# Design review: a minibinder against a bacterial phage protein

The target was a phage protein from bacteria, possibly a single domain of it: MLKTFIKRPVKVQAIQFTAENKDAVYSWARTVQSNVYHDRDIEESPILRIPTLEGEMVCLIGDYLIVEPFPTDWRKLYPCKKSIFEQSYDIAESSIQ

The starting design was an 85-residue helical minibinder: QSREEREDEAMFFMRLFVLEVLDEAGIEPTADNYKKARALLFEIFGVPLKHPSDYVEAVRIMEEYEENAEGMEYLRREVRRLLRR

Folding the sequences together gives this model.
């Protein structure tokens, strides 16, 4: 008889890149992955350029930066569109001290 | 949803899938192992790995494997065969 199983949830660490925190996020991102750099898109909006194993990717205002699970690789960040991230993850409730 | 948005979404989900297969196979997800596993899975799927649109097709096939425990075990075994020698 077929049985239904649910895989254990996978937790990620991420931060949303916003107009308000853009400088702090950029500074932090460079401490995690030194080849991240900032730029502007055709509309002159701030963006981050993130080298990933899929190629260089862009983090737009509103997008999330996810910490990669590659413990031995300098490429630790992956940008994820806001809509995809918010469809895929919920915040994990934890004590914030 | 634009073509670029579908491609970005497919790349995100396919990346997670490759990482999941590596984890389940017990293989460290180094950059080299990731690239080799990714190439192997696209080869198994019969999908070229040349353009972002290829990820859209790969995700469709990926979804079939996710619903098939025997299929998933096949992928894990092939990744182990490639990377655990």
């Amino acid at each position: 008889m077929l049985k239904t199983f649910i895989k254990r949830p996978v937790k990620v660490q991420a931060i949303q890149f916003t107009a308000e925190n853009k400088d702090a996020v950029y500074s932090w991102a460079r401490t995690v992955q030194s080849n991240v750099y900032h730029d502007r898109d055709i509309e002159e909006s701030p963006i981050l350029r993130i080298p990933t194993l899929e190629g260089e990717m862009v983090c737009l205002i509103g997008d999330y930066l996810i910490v990669e699970p590659f413990p031995t690789d300098w490429r630790k960040l992956y940008p994820c569109k806001k809509s995809i991230f918010e469809q895929s993850y919920d915040i994990a409730e934890s004590s914030i001290q | 949803q634009s073509r670029e948005e579908r491609e970005d979404e497919a790349m995100f989900f396919m990346r997670l899938f490759v990482l999941e297969v590596l984890d389940e196979a017990g293989i460290e997800p180094t950059a080299d192992n990731y690239k080799k596993a990714r190439a192997l899975l696209f080869e198994i799927f019969g999908v070229p790995l040349k353009h972002p649109s290829d990820y859209v097709e790969a995700v469709r096939i990926m979804e079939e494997y996710e619903e098939n425990a025997e299929g998933m075990e096949y992928l894990r075994r092939e990744v182990r065969r490639l990377l655990r020698r």

The site on the target comprised a loop and strand from L53 to V58, a loop from E68 to R75, and a largely hydrophobic patch around Y78 and I84, with K7 and K81 also in reach. The binder met it mainly through its first two helices. All structures and effects on binding described here were computed, and none was measured.

## The Y78 patch and the E54 to V58 stretch

The first variant changed D to Q at position 8, F to T at position 12 and Y to R at position 34, and predicted affinity rose sharply. In helix 1, D8 had formed a salt bridge with target K81, whereas Q8 lay against target M57 and V58 and hydrogen-bonded to the V58 backbone. The broad hydrophobic contact of binder F12 gave way to a hydrogen bond from T12 to target Y78. In helix 2, R34 still touched target L53, but replaced tyrosine's hydrogen bond to E54 with salt bridges to E54 and E68.

The pose also shifted, and binder R38 lost its salt bridge to target E54. No single substitution could be credited on this evidence, and all three went forward as the current lead.

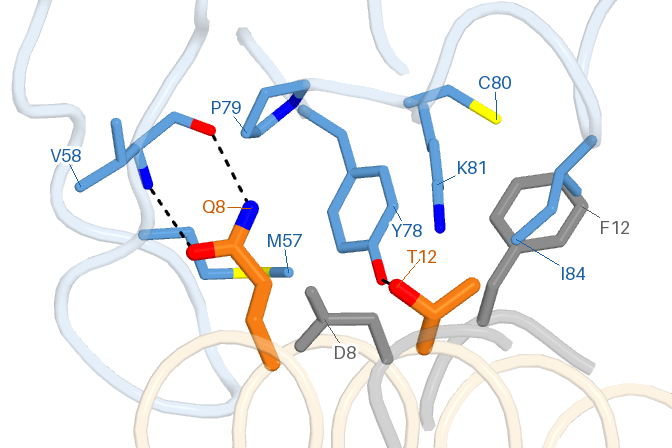
F to T at position 12 and D to Q at position 8, with old side chains gray, new ones orange and target residues, including M57, V58, Y78 and K81, blue. Here and below, any dashes link polar atoms that lie close in one sampled model; a bond that most other predictions lack is treated as absent in the text.

Changing Q to D at position 8, L to Q at position 16 and L to F at position 19 was predicted to be strongly deleterious. No reliable pose emerged, so only the old contacts offered clues. Aspartate lacks the amide that may have held Q8 to the target V58 backbone, and phenylalanine may have been too bulky where L19 had met target F70. Binder L16 had made no consistent contact.

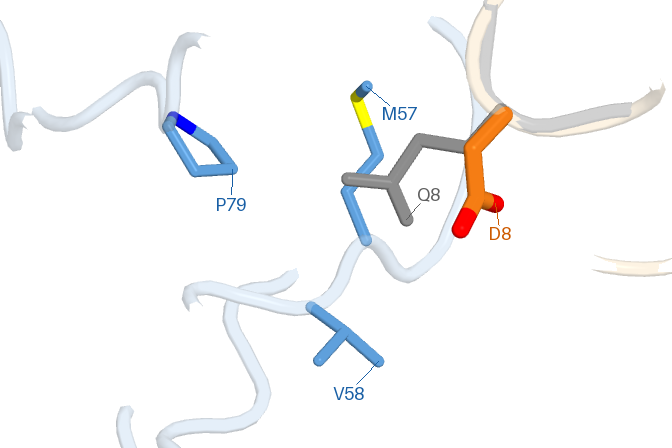
Q to D at position 8, overlaid on the earlier pose beside target M57, V58 and P79.

With M to I at position 11, Y to V at position 55 and N to R at position 68, predicted affinity fell steeply. The binder could not be placed with confidence. Its M11 had lain across target E54, G55 and M57, while Y55, in helix 3, had hydrogen-bonded to the E54 backbone. Shorter, branched side chains plausibly lacked the reach for these contacts. The binder's loop residue N68 had not steadily engaged the target.

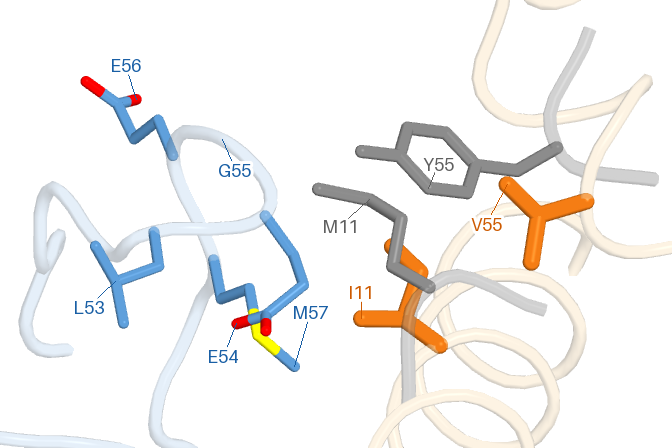
M to I at position 11 and Y to V at position 55, beside target L53 through M57.

## The L53 and F70 loops and the neighbouring patch

A single substitution, K to L at position 35, was predicted to be beneficial. In helix 2, K35 had touched target L53 and paired with D73, but had also sat near the like charge of target R75. Leucine kept only the L53 contact, suggesting that an uncharged, hydrophobic neighbour was worth more here than the salt bridge. This variant became the current lead.

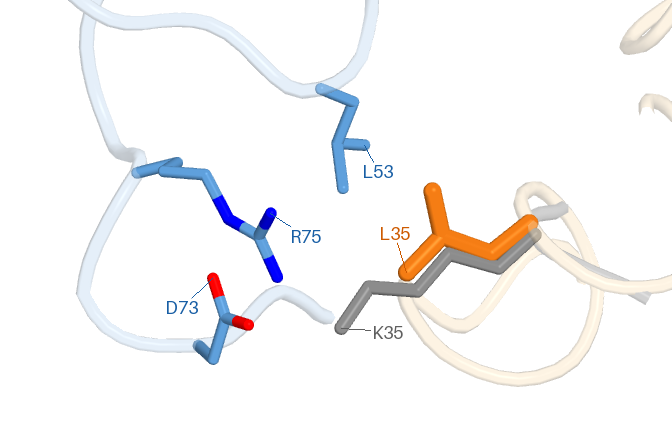
K to L at position 35, with target L53, D73 and R75.

Predicted affinity decreased greatly after changing Q to F at position 8, T to Y at position 12 and F to M at position 13. The resulting pose was uncertain. Phenylalanine could not reproduce glutamine's hydrogen bond to target V58, and tyrosine may have crowded the space T12 had occupied beside target Y78 and I84. Binder F13 had also leaned on that isoleucine.

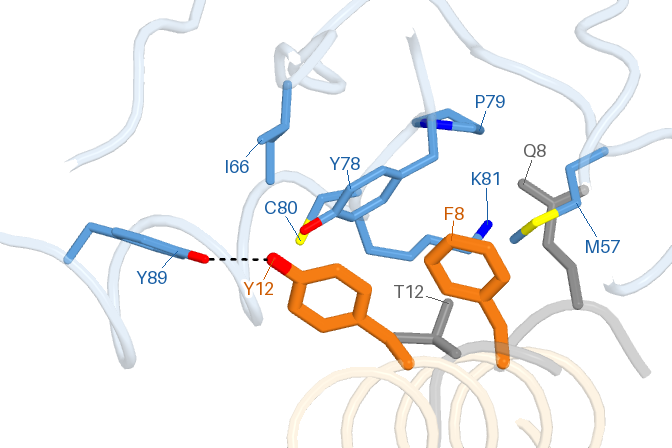
T to Y at position 12 and Q to F at position 8, near target M57, I66, Y78 and Y89.

The substitution T to V at position 30 was predicted to be neutral. This loop position went from grazing target P71 to resting against it, while binder T12 lost its close packing with target Y78. The two effects may have cancelled, and the current lead kept threonine.

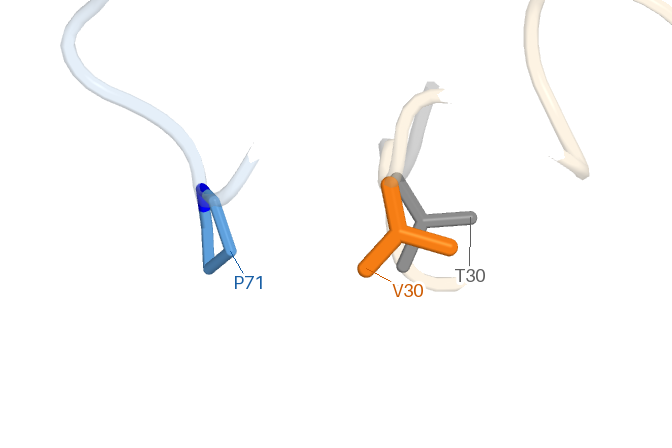
T to V at position 30, next to target P71.

Combining E to K at position 9 with P to I at position 29 was predicted to be highly damaging, and gave no dependable pose. Binder E9 had formed a salt bridge with target K81, so lysine probably turned attraction into repulsion. Binder P29 had rested on target F70, and its rigid ring may also have shaped the loop before helix 2.

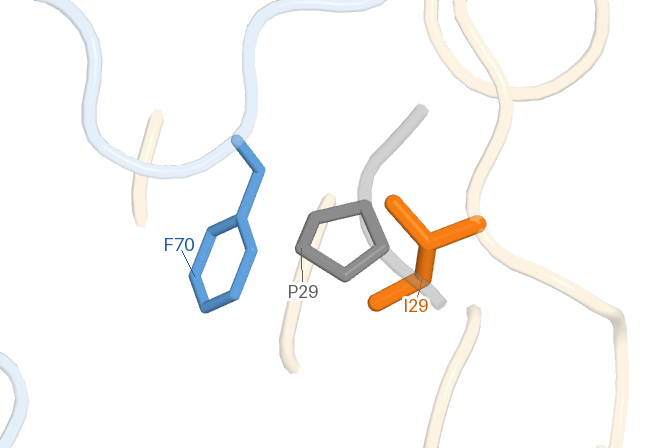
P to I at position 29, next to target F70.

Another variant changed D to S at position 23, A to E at position 31 and R to Y at position 34, and predicted affinity decreased. Serine reduced a salt bridge with target K7 to a hydrogen bond, and E31 brought a negative charge close to target D73. Binder Y34 hydrogen-bonded to target E54 but could not replace arginine's salt bridges. Elsewhere, binder R38 regained its bridge to E54, and T12 lost its hydrogen bond to target Y78. Poorer charge matching overall was a plausible cause.

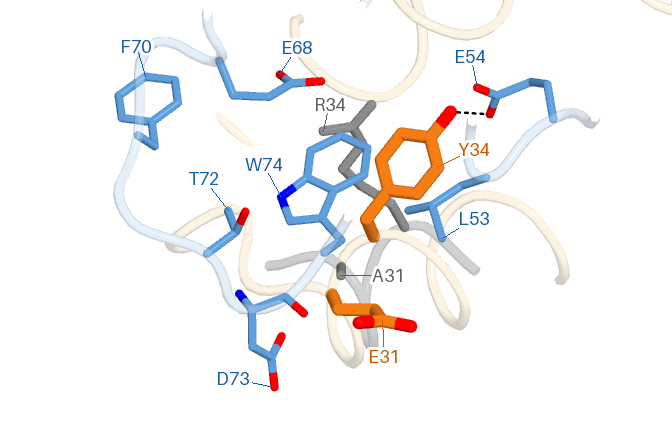
A to E at position 31 and R to Y at position 34, among target L53, E54, E68, D73 and W74.

Predicted affinity fell with the lone reversion of T to F at position 12. The ring contacted target Y78, C80 and I84, but the hydrogen bond to Y78 disappeared, as did the salt bridge from binder R34 to target E54. This isolated threonine's advantage in the current lead, perhaps because a small polar residue let both helices seat well.

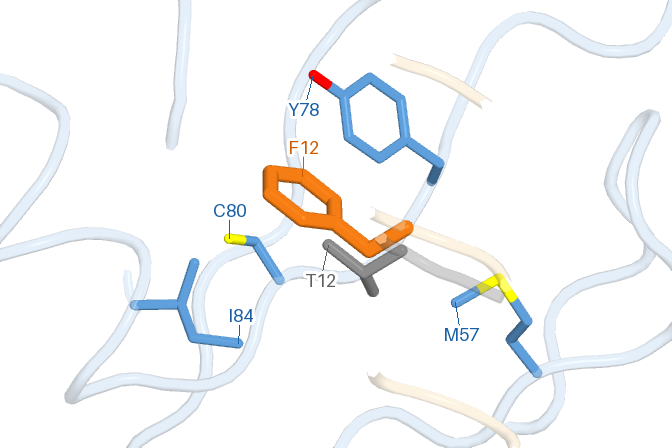
T to F at position 12, with target M57, Y78, C80 and I84.

Changing M to G at position 11 and L to A at position 19 was predicted to be severely deleterious. The binding mode was left unresolved. Both substitutions stripped hydrophobic surface from helix 1, where it had met target M57 and F70 respectively, and glycine may also have loosened the helix.

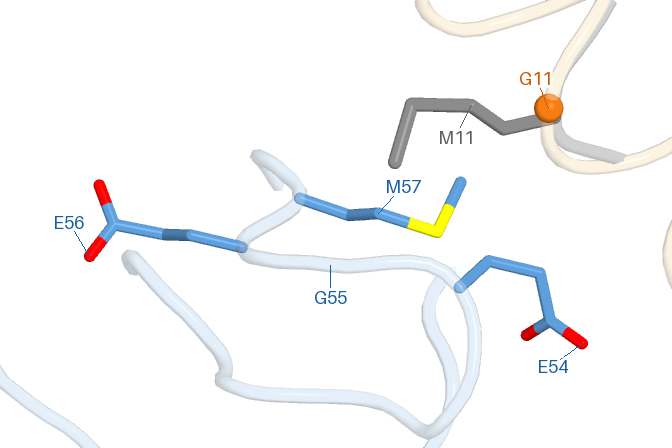
M to G at position 11, overlaid on the earlier pose beside target E54 through M57.

## Around the target's E54 and E68

With L to Q at position 16 and R to K at position 38, predicted affinity increased, and the variant became the current lead. Binder Q16 only brushed target I84, where leucine had made no lasting contact, and K38 kept arginine's hydrogen bond to the target L53 backbone. These contacts did not explain the gain.

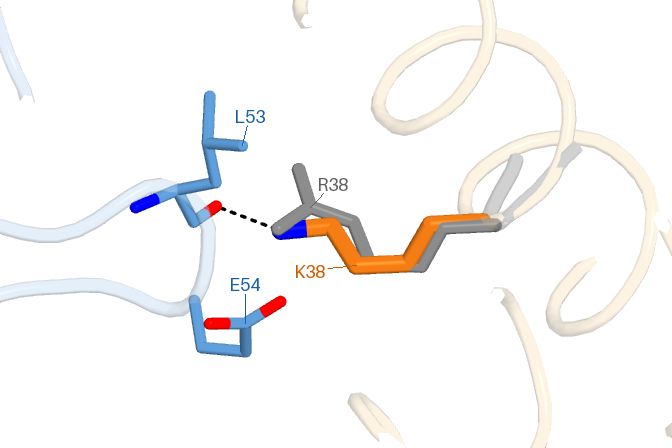
R to K at position 38, with target L53 and E54.

The combination of L to I at position 19, R to K at position 34 and L to T at position 35 was predicted to be very damaging. Without a trustworthy pose, the cause remained open. Lysine kept the charge but may not have spanned target E54 and E68 as arginine's broad guanidinium group had. The beta-branched residues, less suited to helices, may also have fitted target F70 and L53 less well than the leucines.

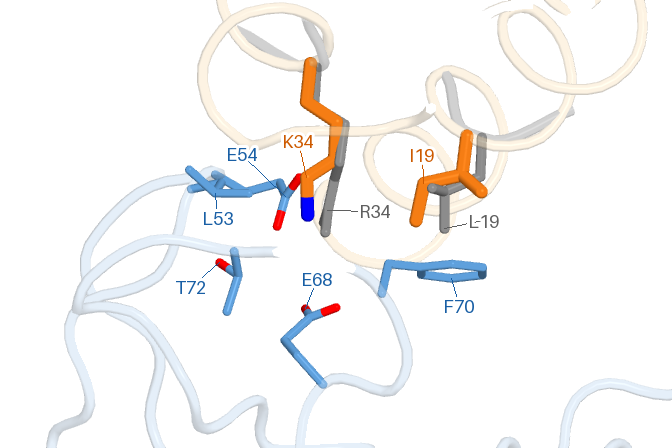
R to K at position 34 and L to I at position 19, overlaid on the earlier pose near target L53, E54, E68 and F70.

Predicted affinity fell far after changing E to W at position 5, R to E at position 15 and K to R at position 38. No convincing complex was obtained. Binder R15 had paired with target E68 and lain against E54 and Y78, so glutamate there probably faced repulsion from both acids. Binder E5 had made no stable contact, and position 38 merely returned to its starting residue.

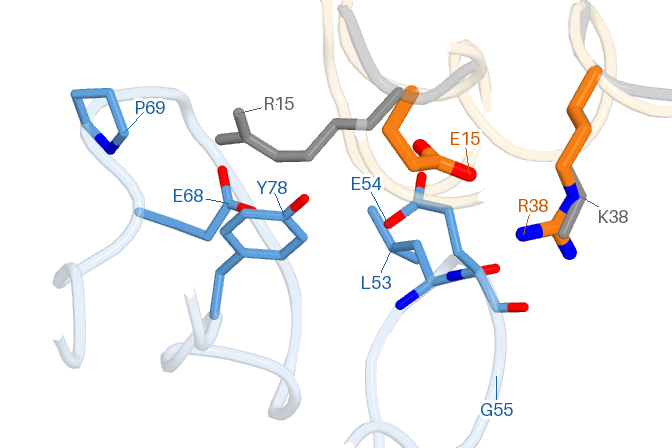
R to E at position 15 and K to R at position 38, overlaid on the earlier pose near target L53, E54, E68 and Y78.

Pairing Q to M at position 8 with R to T at position 15 was predicted to be strongly deleterious, and left the binder's placement in doubt. Methionine could not donate a side-chain hydrogen bond to the target V58 backbone, and threonine lacked the length and charge to pair with target E68. Either loss could have been responsible.

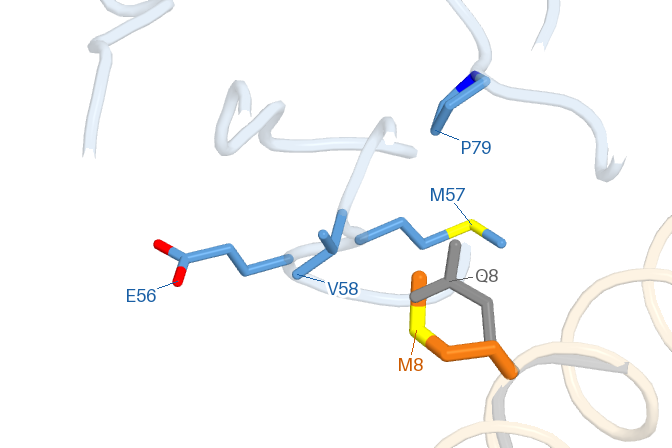
Q to M at position 8, overlaid on the earlier pose beside target E56, M57, V58 and P79.

A variant with A to E at position 31 and R to Y at position 34 showed a large decrease in predicted affinity. This time E31 formed a salt bridge with target R75, and binder K38 gained one with target E54. However, arginine's bridges to target E54 and E68 were gone again, and binder Y55 lost its hydrogen bond to the E54 backbone. The loss of R34 was a likely cause in both variants carrying this pair, though it was never separated from the change at position 31.

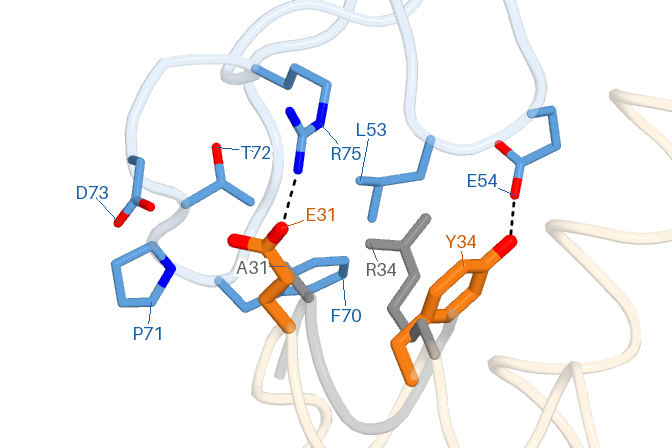
A to E at position 31 and R to Y at position 34, among target L53, E54, T72 and R75.

Changing L to F at position 19, A to E at position 31 and Y to K at position 55 was predicted to be highly damaging. No pose was secure enough to interpret. Binder A31 had nestled against target L53, T72 and D73, where a larger, acidic residue may have fitted poorly. The other substitutions put the contacts with target F70 and E54 at risk.

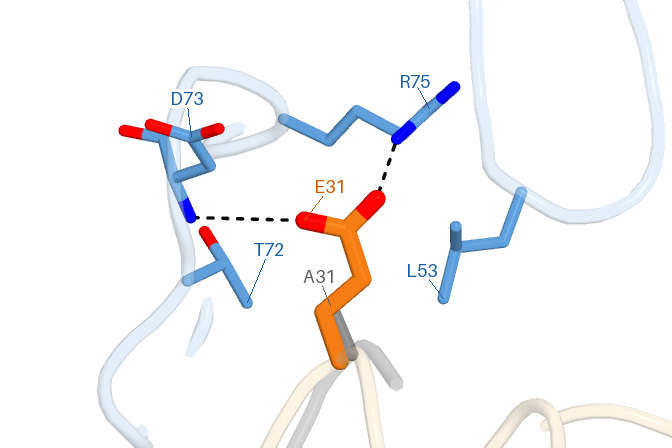
A to E at position 31, with target L53, T72, D73 and R75.

## The interface as a whole

The best design overall was the lead obtained by changing positions 16 and 38: QSREEREQEAMTFMRQFVLEVLDEAGIEPTADNRLKAKALLFEIFGVPLKHPSDYVEAVRIMEEYEENAEGMEYLRREVRRLLRR

It differed from the start by Q8, T12, Q16, R34, L35 and K38, and had far higher predicted affinity and a confidently modelled interface.

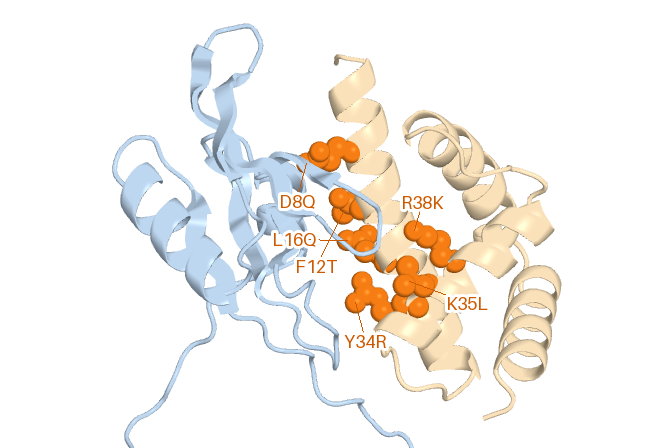
The final complex, with the target pale blue, the binder pale orange and side chains that differ from the start as orange spheres.

The predictions favored a binder that met the target's acidic E54 and E68 with arginines at positions 15 and 34. They also favored hydrogen bonds to the target backbone, from Q8 to V58, K38 to L53 and Y55 to E54, and a small polar threonine at position 12 beside target Y78. Hydrophobic contact came from binder M11 on target M57, L19 and P29 on F70, and A31 and L35 on L53. The binder's acidic E9 and D23 complemented target K81 and K7.

Only the preferences for threonine over phenylalanine at position 12 and leucine over lysine at position 35 were isolated, while position 30 tolerated valine. The rest were inferred from contacts and combined substitutions. Within that limit, the predictions argued against aromatic residues at positions 8, 12 and 19, charge reversal at 9 or 15, glutamate at 31, shorter side chains at 11, 19 or 55, and replacing either R15 or R34.